# Shaping a minibinder against a HigA antidote protein

The target, a bacterial addiction module antidote protein of the HigA family: MSIRTEDLATMDFSDVATGEKLPPIHPGEILLEEFLKPMGITQYRLAKEIGVPQRRIGEIVAGKRAITADTGLRLSRFFGLNDSFWVGLQTDYDVEMARDKLADTLVAIQPWKENHQTFS

The starting binder, 92 residues long: MSDEEYDERQFKFLARLLERYLGDPDSSPNEKKYLQALLDLAKEAAESGVDPDVVLEAFERLVKKLPNGGVTDREVGRLLIIAYNFFKGLRR

A model of the two together, with the target as the first chain:
Amino acid sequence: MSIRTEDLATMDFSDVATGEKLPPIHPGEILLEEFLKPMGITQYRLAKEIGVPQRRIGEIVAGKRAITADTGLRLSRFFGLNDSFWVGLQTDYDVEMARDKLADTLVAIQPWKENHQTFS
Amino acid sequence: MSDEEYDERQFKFLARLLERYLGDPDSSPNEKKYLQALLDLAKEAAESGVDPDVVLEAFERLVKKLPNGGVTDREVGRLLIIAYNFFKGLRR
């Protein structure tokens, strides 16, 4: 096995990521833009094939509904992906949304250390 | 389906997504270098029983090369999140 770590270390990608931070990306956007559209699969057909109401798919794609473990497993089976893929996308989104809201609060919380209460 | 069959399918899917964006004439040369590095990692992950921690470490290094904590191109952002969740799937 060979990972090209030397190439990674020397690369400069500063012009790829300049500018403002992206808003968090809902998993429904990924489902629509990177799966359904490129594959020519309608929301109706997806809902039918995985056995869920069409409204659920529509609300997920619109960013109005979270992907649950139940729906995530159905999607993973249909696309042939690992079981945690869709729930992972949802978790990433939820964490980024919460981090944006909690920024000041989180800075105030001290991380736990094994020797937190050491003698001085 | 075996773990190797899932890995191969996932990383072929990721490779197809990356190749589509690499074929976009509007992408900058440095964006293409970044996406090519990600494609190379996806291909490595697909072709052998690689150590998932090594793949995730390489991915994290690639992400850390981006200043200000991320990408501003939404399409690249979607690809990174997809890749992250595929690479995490290597941990069985």

The site runs from the target's N-terminal segment, around F13, across an acidic stretch containing E29 and E34, to a largely nonpolar patch around L81 and F85. Binder helices 2 and 3 and the loop after them hold the N-terminal segment, while helices 1 and 4 cover the rest. All structures and binding outcomes here are predictions, untested by experiment.

Each candidate is compared with the parent sequence, the best design so far. Substitutions always refer to the binder.

## The target's N-terminal segment and acidic stretch

By your best estimate, does L41->P with R61->A strengthen, weaken or preserve binding?

It weakens binding greatly, by this prediction. L41 rests against target I3, whereas proline only grazes target T5, and A61 loses arginine's faint touch on T5. Proline lacks a backbone NH and may disrupt helix 2.

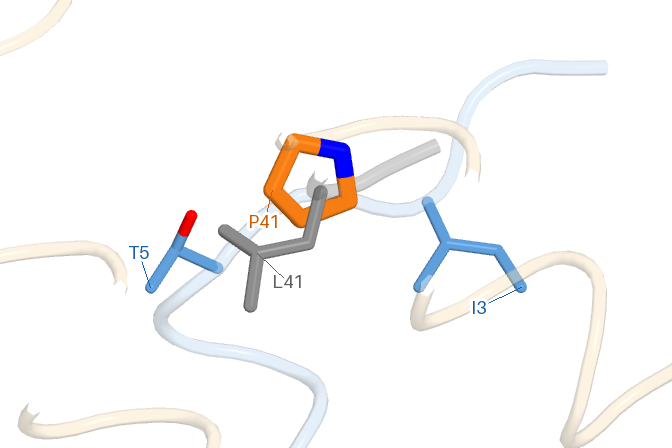
L41->P near target I3 and T5, with the old side chain gray, the new one orange and target residues blue. Throughout, dashed lines are the polar contacts of just the one model drawn; only those that persist from model to model count as bonds in the text.

Is D51->Q with R74->E deleterious to binding?

Yes, severely so in the model, which finds no reliable bound arrangement. D51 has no stable contact, but R74 lies against target L22 and I25, hydrogen-bonds to the backbone of P23 and P24, and forms a salt bridge with E29. Glutamate would probably repel that acidic partner.

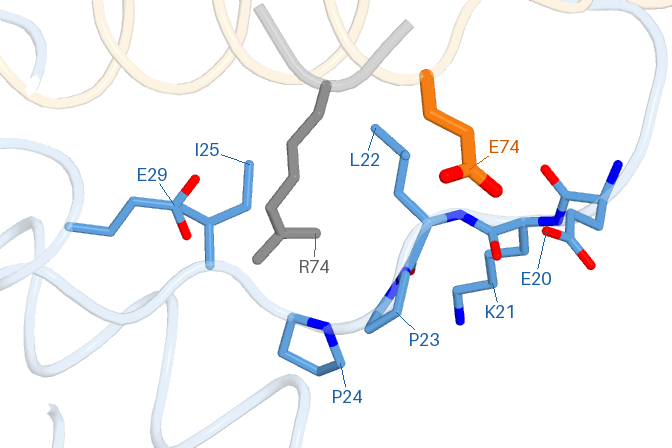
R74->E, overlaid on the earlier pose, with target L22, P23, P24, I25 and E29.

Which direction does predicted affinity move with V50->Q and D51->V?

Steeply downward. Neither loop position holds the target before or after, yet the binder shifts, and its Y6 and Q10 leave target L81. A change in loop shape may be responsible.

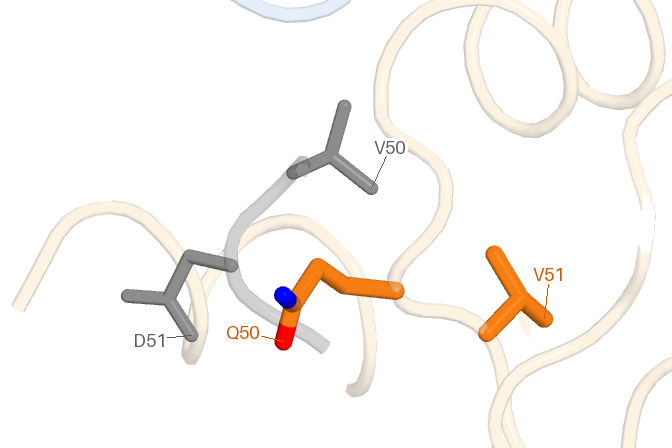
V50->Q and D51->V, with the old binder overlaid on the new pose and no target residue close enough to draw.

Would K65->E with V71->K help or hurt the interaction?

It is predicted to hurt badly. E65 still leans on target F13 but cannot donate lysine's hydrogen bonds to the backbone of target A9 and M11. K71 gives up valine's light contact with target V16, A17 and L22.

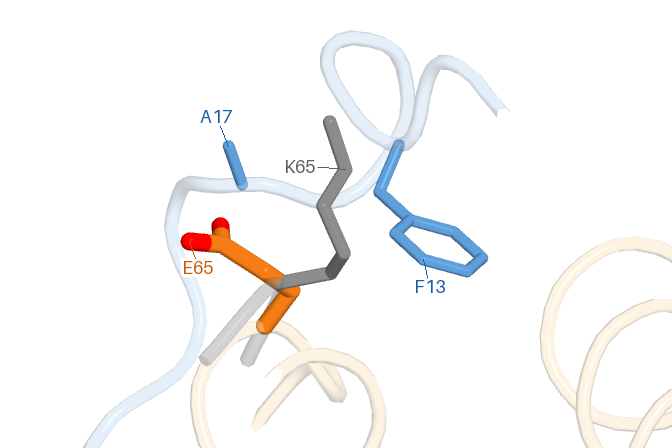
K65->E beside target F13 and A17, with the old binder overlaid on the new pose.

Is binding lost with K65->Q and F86->V?

Yes, modelled binding declines sharply. Q65 also keeps target F13 and loses the backbone hydrogen bonds. F86 covers target L81 and F85, whereas the smaller valine only skims I30 and F85, and the binder shifts. Either loss could matter.

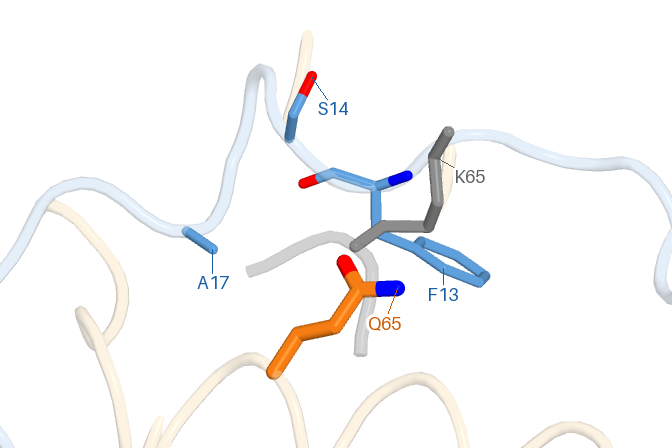
K65->Q beside target F13, S14 and A17, with the old binder overlaid on the new pose.

Does Y6->F with R74->K leave binding intact?

No, predicted binding is badly impaired, with no dependable docking. Y6 sits against target G80 and L81 in the parent sequence and loses only a hydroxyl. Lysine keeps the charge of R74 but probably cannot reproduce its spread of hydrogen bonds.

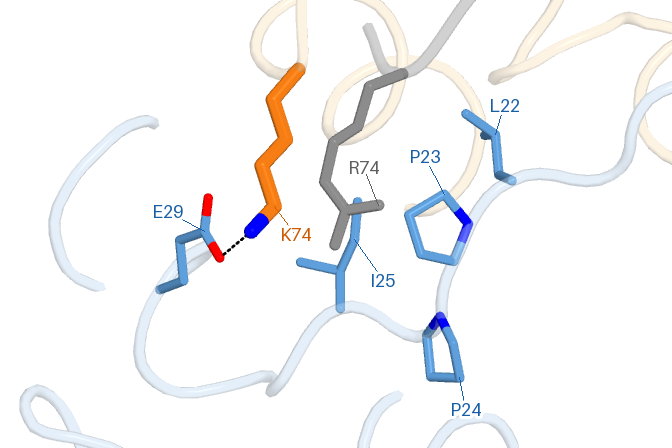
R74->K with target L22, P23, P24, I25 and E29.

## Around target F13 and F85

Would you estimate that N30->G with F86->L strengthens, weakens or preserves binding?

It strengthens binding, by this estimate, and the candidate becomes the parent sequence. Glycine surrenders asparagine's hydrogen bond to target D15 and just brushes D15 and V16. Leucine lets go of target L81 but stays on F85, while binder K33 gains contact with target F13. Less bulk may let the partners settle together, though neither substitution can be credited alone.

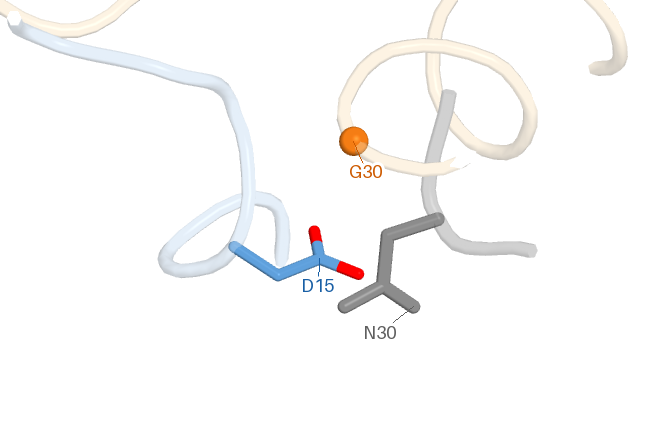
N30->G beside target D15, with the old binder overlaid on the new pose.

Is K33->H with L86->Y deleterious?

Yes, strongly deleterious in the prediction. K33 lies along target F13 and hydrogen-bonds to the D12 backbone, while the shorter histidine hardly reaches F13. Y86 meets target N82 and F85 only lightly, suggesting that it fits less well than leucine.

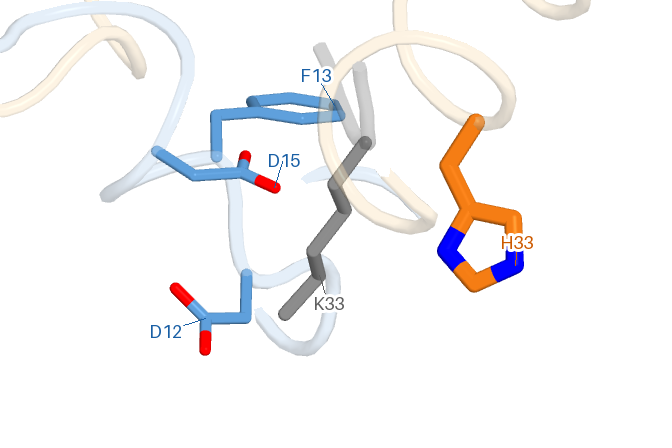
K33->H with target D12, F13 and D15.

Which way does affinity move with G30->L and L66->N?

Far downward, as computed. L30 makes more contact with target D15 and V16 than glycine does, and N66, like leucine, only grazes the region of target V16. However, binder K65 loses hydrogen bonds to the target backbone. Added bulk at 30 or polarity at 66 may unseat this segment.

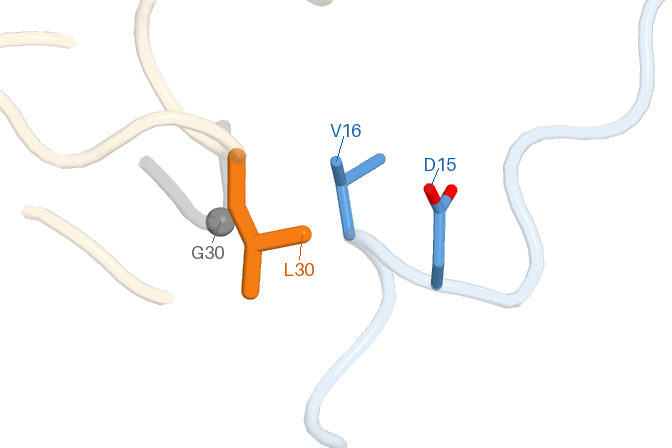
G30->L with target D15 and V16.

## Helix 4 and the edges of the site

Would R61->M with R78->M help or hurt?

Neither, really, in the model, so the parent sequence stays. Position 61 trades target T5 for L8 and A9. M78 loses the salt bridges to target E29 and E34 but still lies across I25, E29, I30, E33 and E34. Packing may matter more than charge here, unless M61 is compensating.

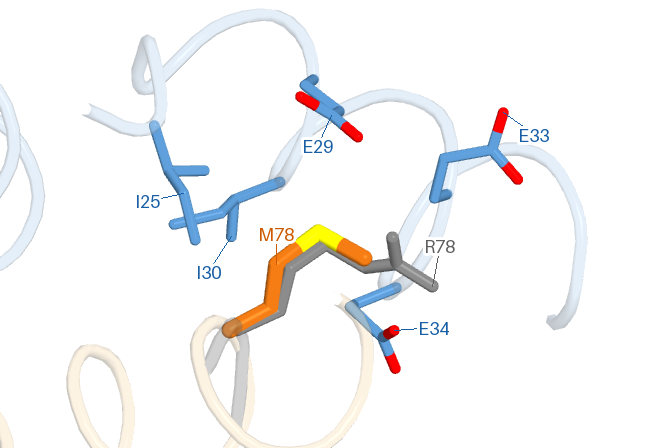
R78->M with target I25, E29, I30, E33 and E34.

Is binding lost with Y34->L and I81->K?

No, predicted binding gains, and both substitutions enter the parent sequence. Leucine keeps tyrosine's contact with target F13, which binder L66 and P67 now join, and binder T72 gains a backbone-to-backbone hydrogen bond with target V16. Position 81 exchanges packing on target I25 for a salt bridge with E96. Both the new charge pair and the regrouping around F13 could contribute.

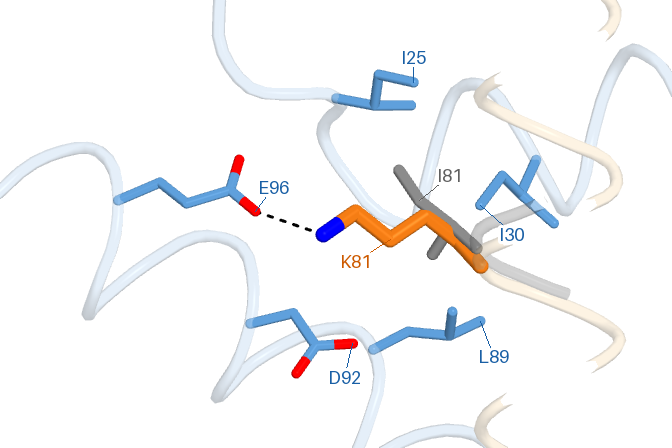
I81->K with target I25, I30, L89, D92 and E96.

Does Y6->A with T72->S leave binding intact?

Yes, it is essentially untouched in the prediction, and the parent sequence is kept. Alanine abandons tyrosine's contacts with target G80, L81 and N82, which therefore seem dispensable. Serine retains threonine's hydroxyl and goes on hydrogen-bonding to the backbone of the target's V16 to G19 stretch.

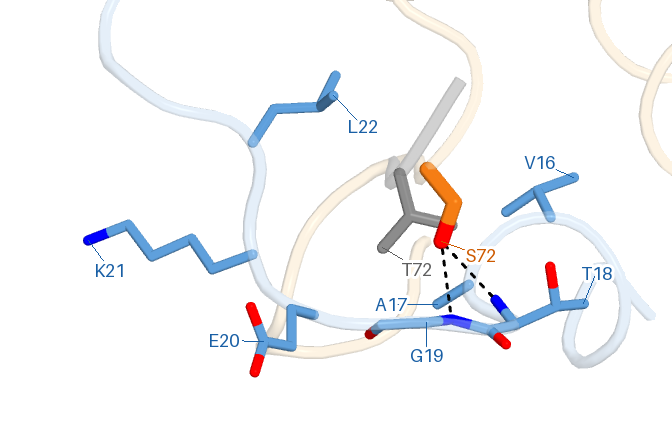
T72->S along target V16, A17, T18 and G19.

What is your estimate for Q10->I with R78->Y: stronger, weaker or unchanged binding?

Much weaker, by this estimate. Q10 touches target L81 and hydrogen-bonds to N82, whereas isoleucine makes no lasting contact. Y78 hydrogen-bonds to target E29 but loses the salt bridges and the contact with E33. Since M78 manages without those bridges, the loss of Q10 or the rigid ring at 78 is the likelier cause.

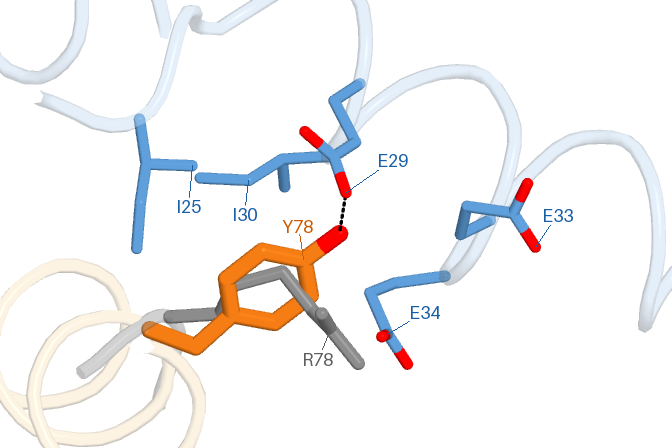
R78->Y with target I25, E29, I30, E33 and E34.

Is Q36->E with E44->D deleterious?

No, it is predicted to be neutral, and neither is adopted. Position 36 stays clear of the target. Unlike E44 in the parent sequence, D44 touches target M1 and hydrogen-bonds to S2. Contacts with a possibly mobile chain end may be worth little.

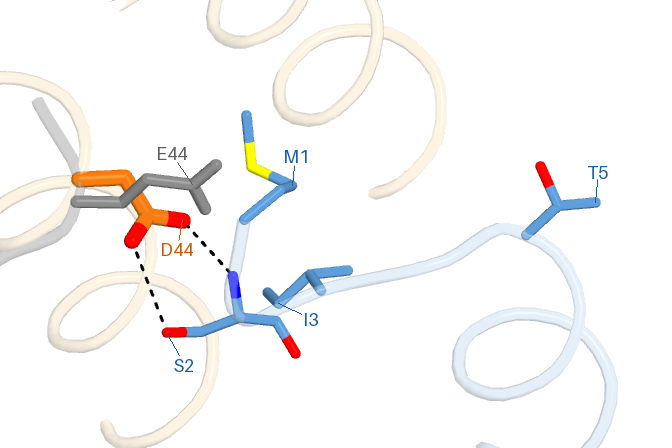
E44->D with target M1, S2, I3 and T5.

Which direction does affinity move with R74->K and L86->F?

Downward, according to the model. K74 loses arginine's salt bridge with target E29 and its hydrogen bonds to the P23 and P24 backbone, so positive charge alone appears insufficient. F86 also sits more loosely on target F85 than leucine does.

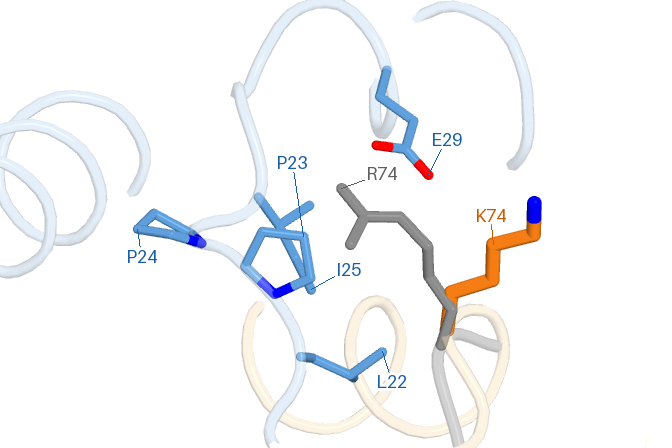
R74->K beside target L22, P23, P24, I25 and E29.

Would L66->V with L86->V help or hurt?

It is expected to hurt. L66 nestles against target F13, which the shorter valine only brushes. V86 keeps leucine's contact with target F85, so the contacts point more toward position 66, without isolating it.

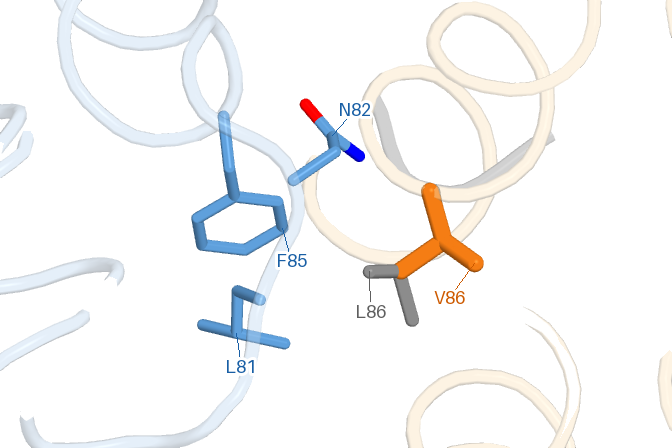
L86->V with target L81, N82 and F85.

## What the target wants

The best design carries N30->G, Y34->L, I81->K and F86->L. It is predicted to bind far better than the start, with a confidently modelled interface.

Its sequence: MSDEEYDERQFKFLARLLERYLGDPDSSPGEKKLLQALLDLAKEAAESGVDPDVVLEAFERLVKKLPNGGVTDREVGRLLKIAYNLFKGLRR

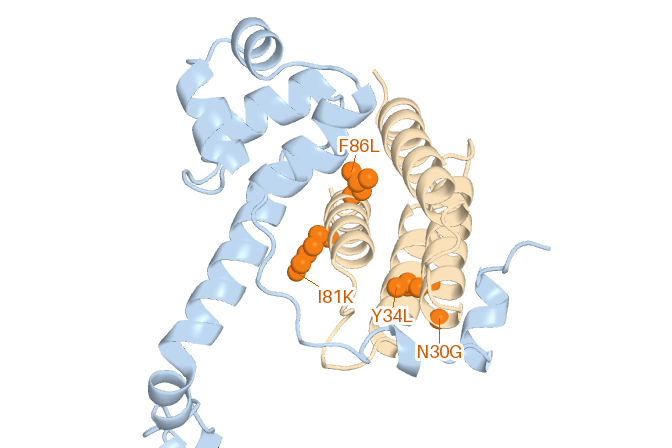
The whole final complex, with the target pale blue, the binder pale orange and side chains that differ from the start as orange spheres.

Because substitutions come in pairs, single-position preferences are inferences. The predictions favor hydrogen-bond donors that suit the target's backbone: R74 at target P23 and P24, also pairing with E29; K65 near target L8; and Q10 at target N82. They favor nonpolar side chains around target F13, supplied by binder L34, L62, L66 and P67, along with glycine at 30, leucine at 86 against target F85, and lysine at 81 facing target E96. Position 78 appears to need a long, flexible side chain, while 72 accepts threonine or serine, and 6 and 44 seem tolerant.

The predictions argue against replacing R74 or K65, adding bulk at 30, placing aromatic rings at 78 or 86, shortening L66, putting proline in helix 2, or assuming that the loop at 50 and 51 is free to change because it lies away from the target.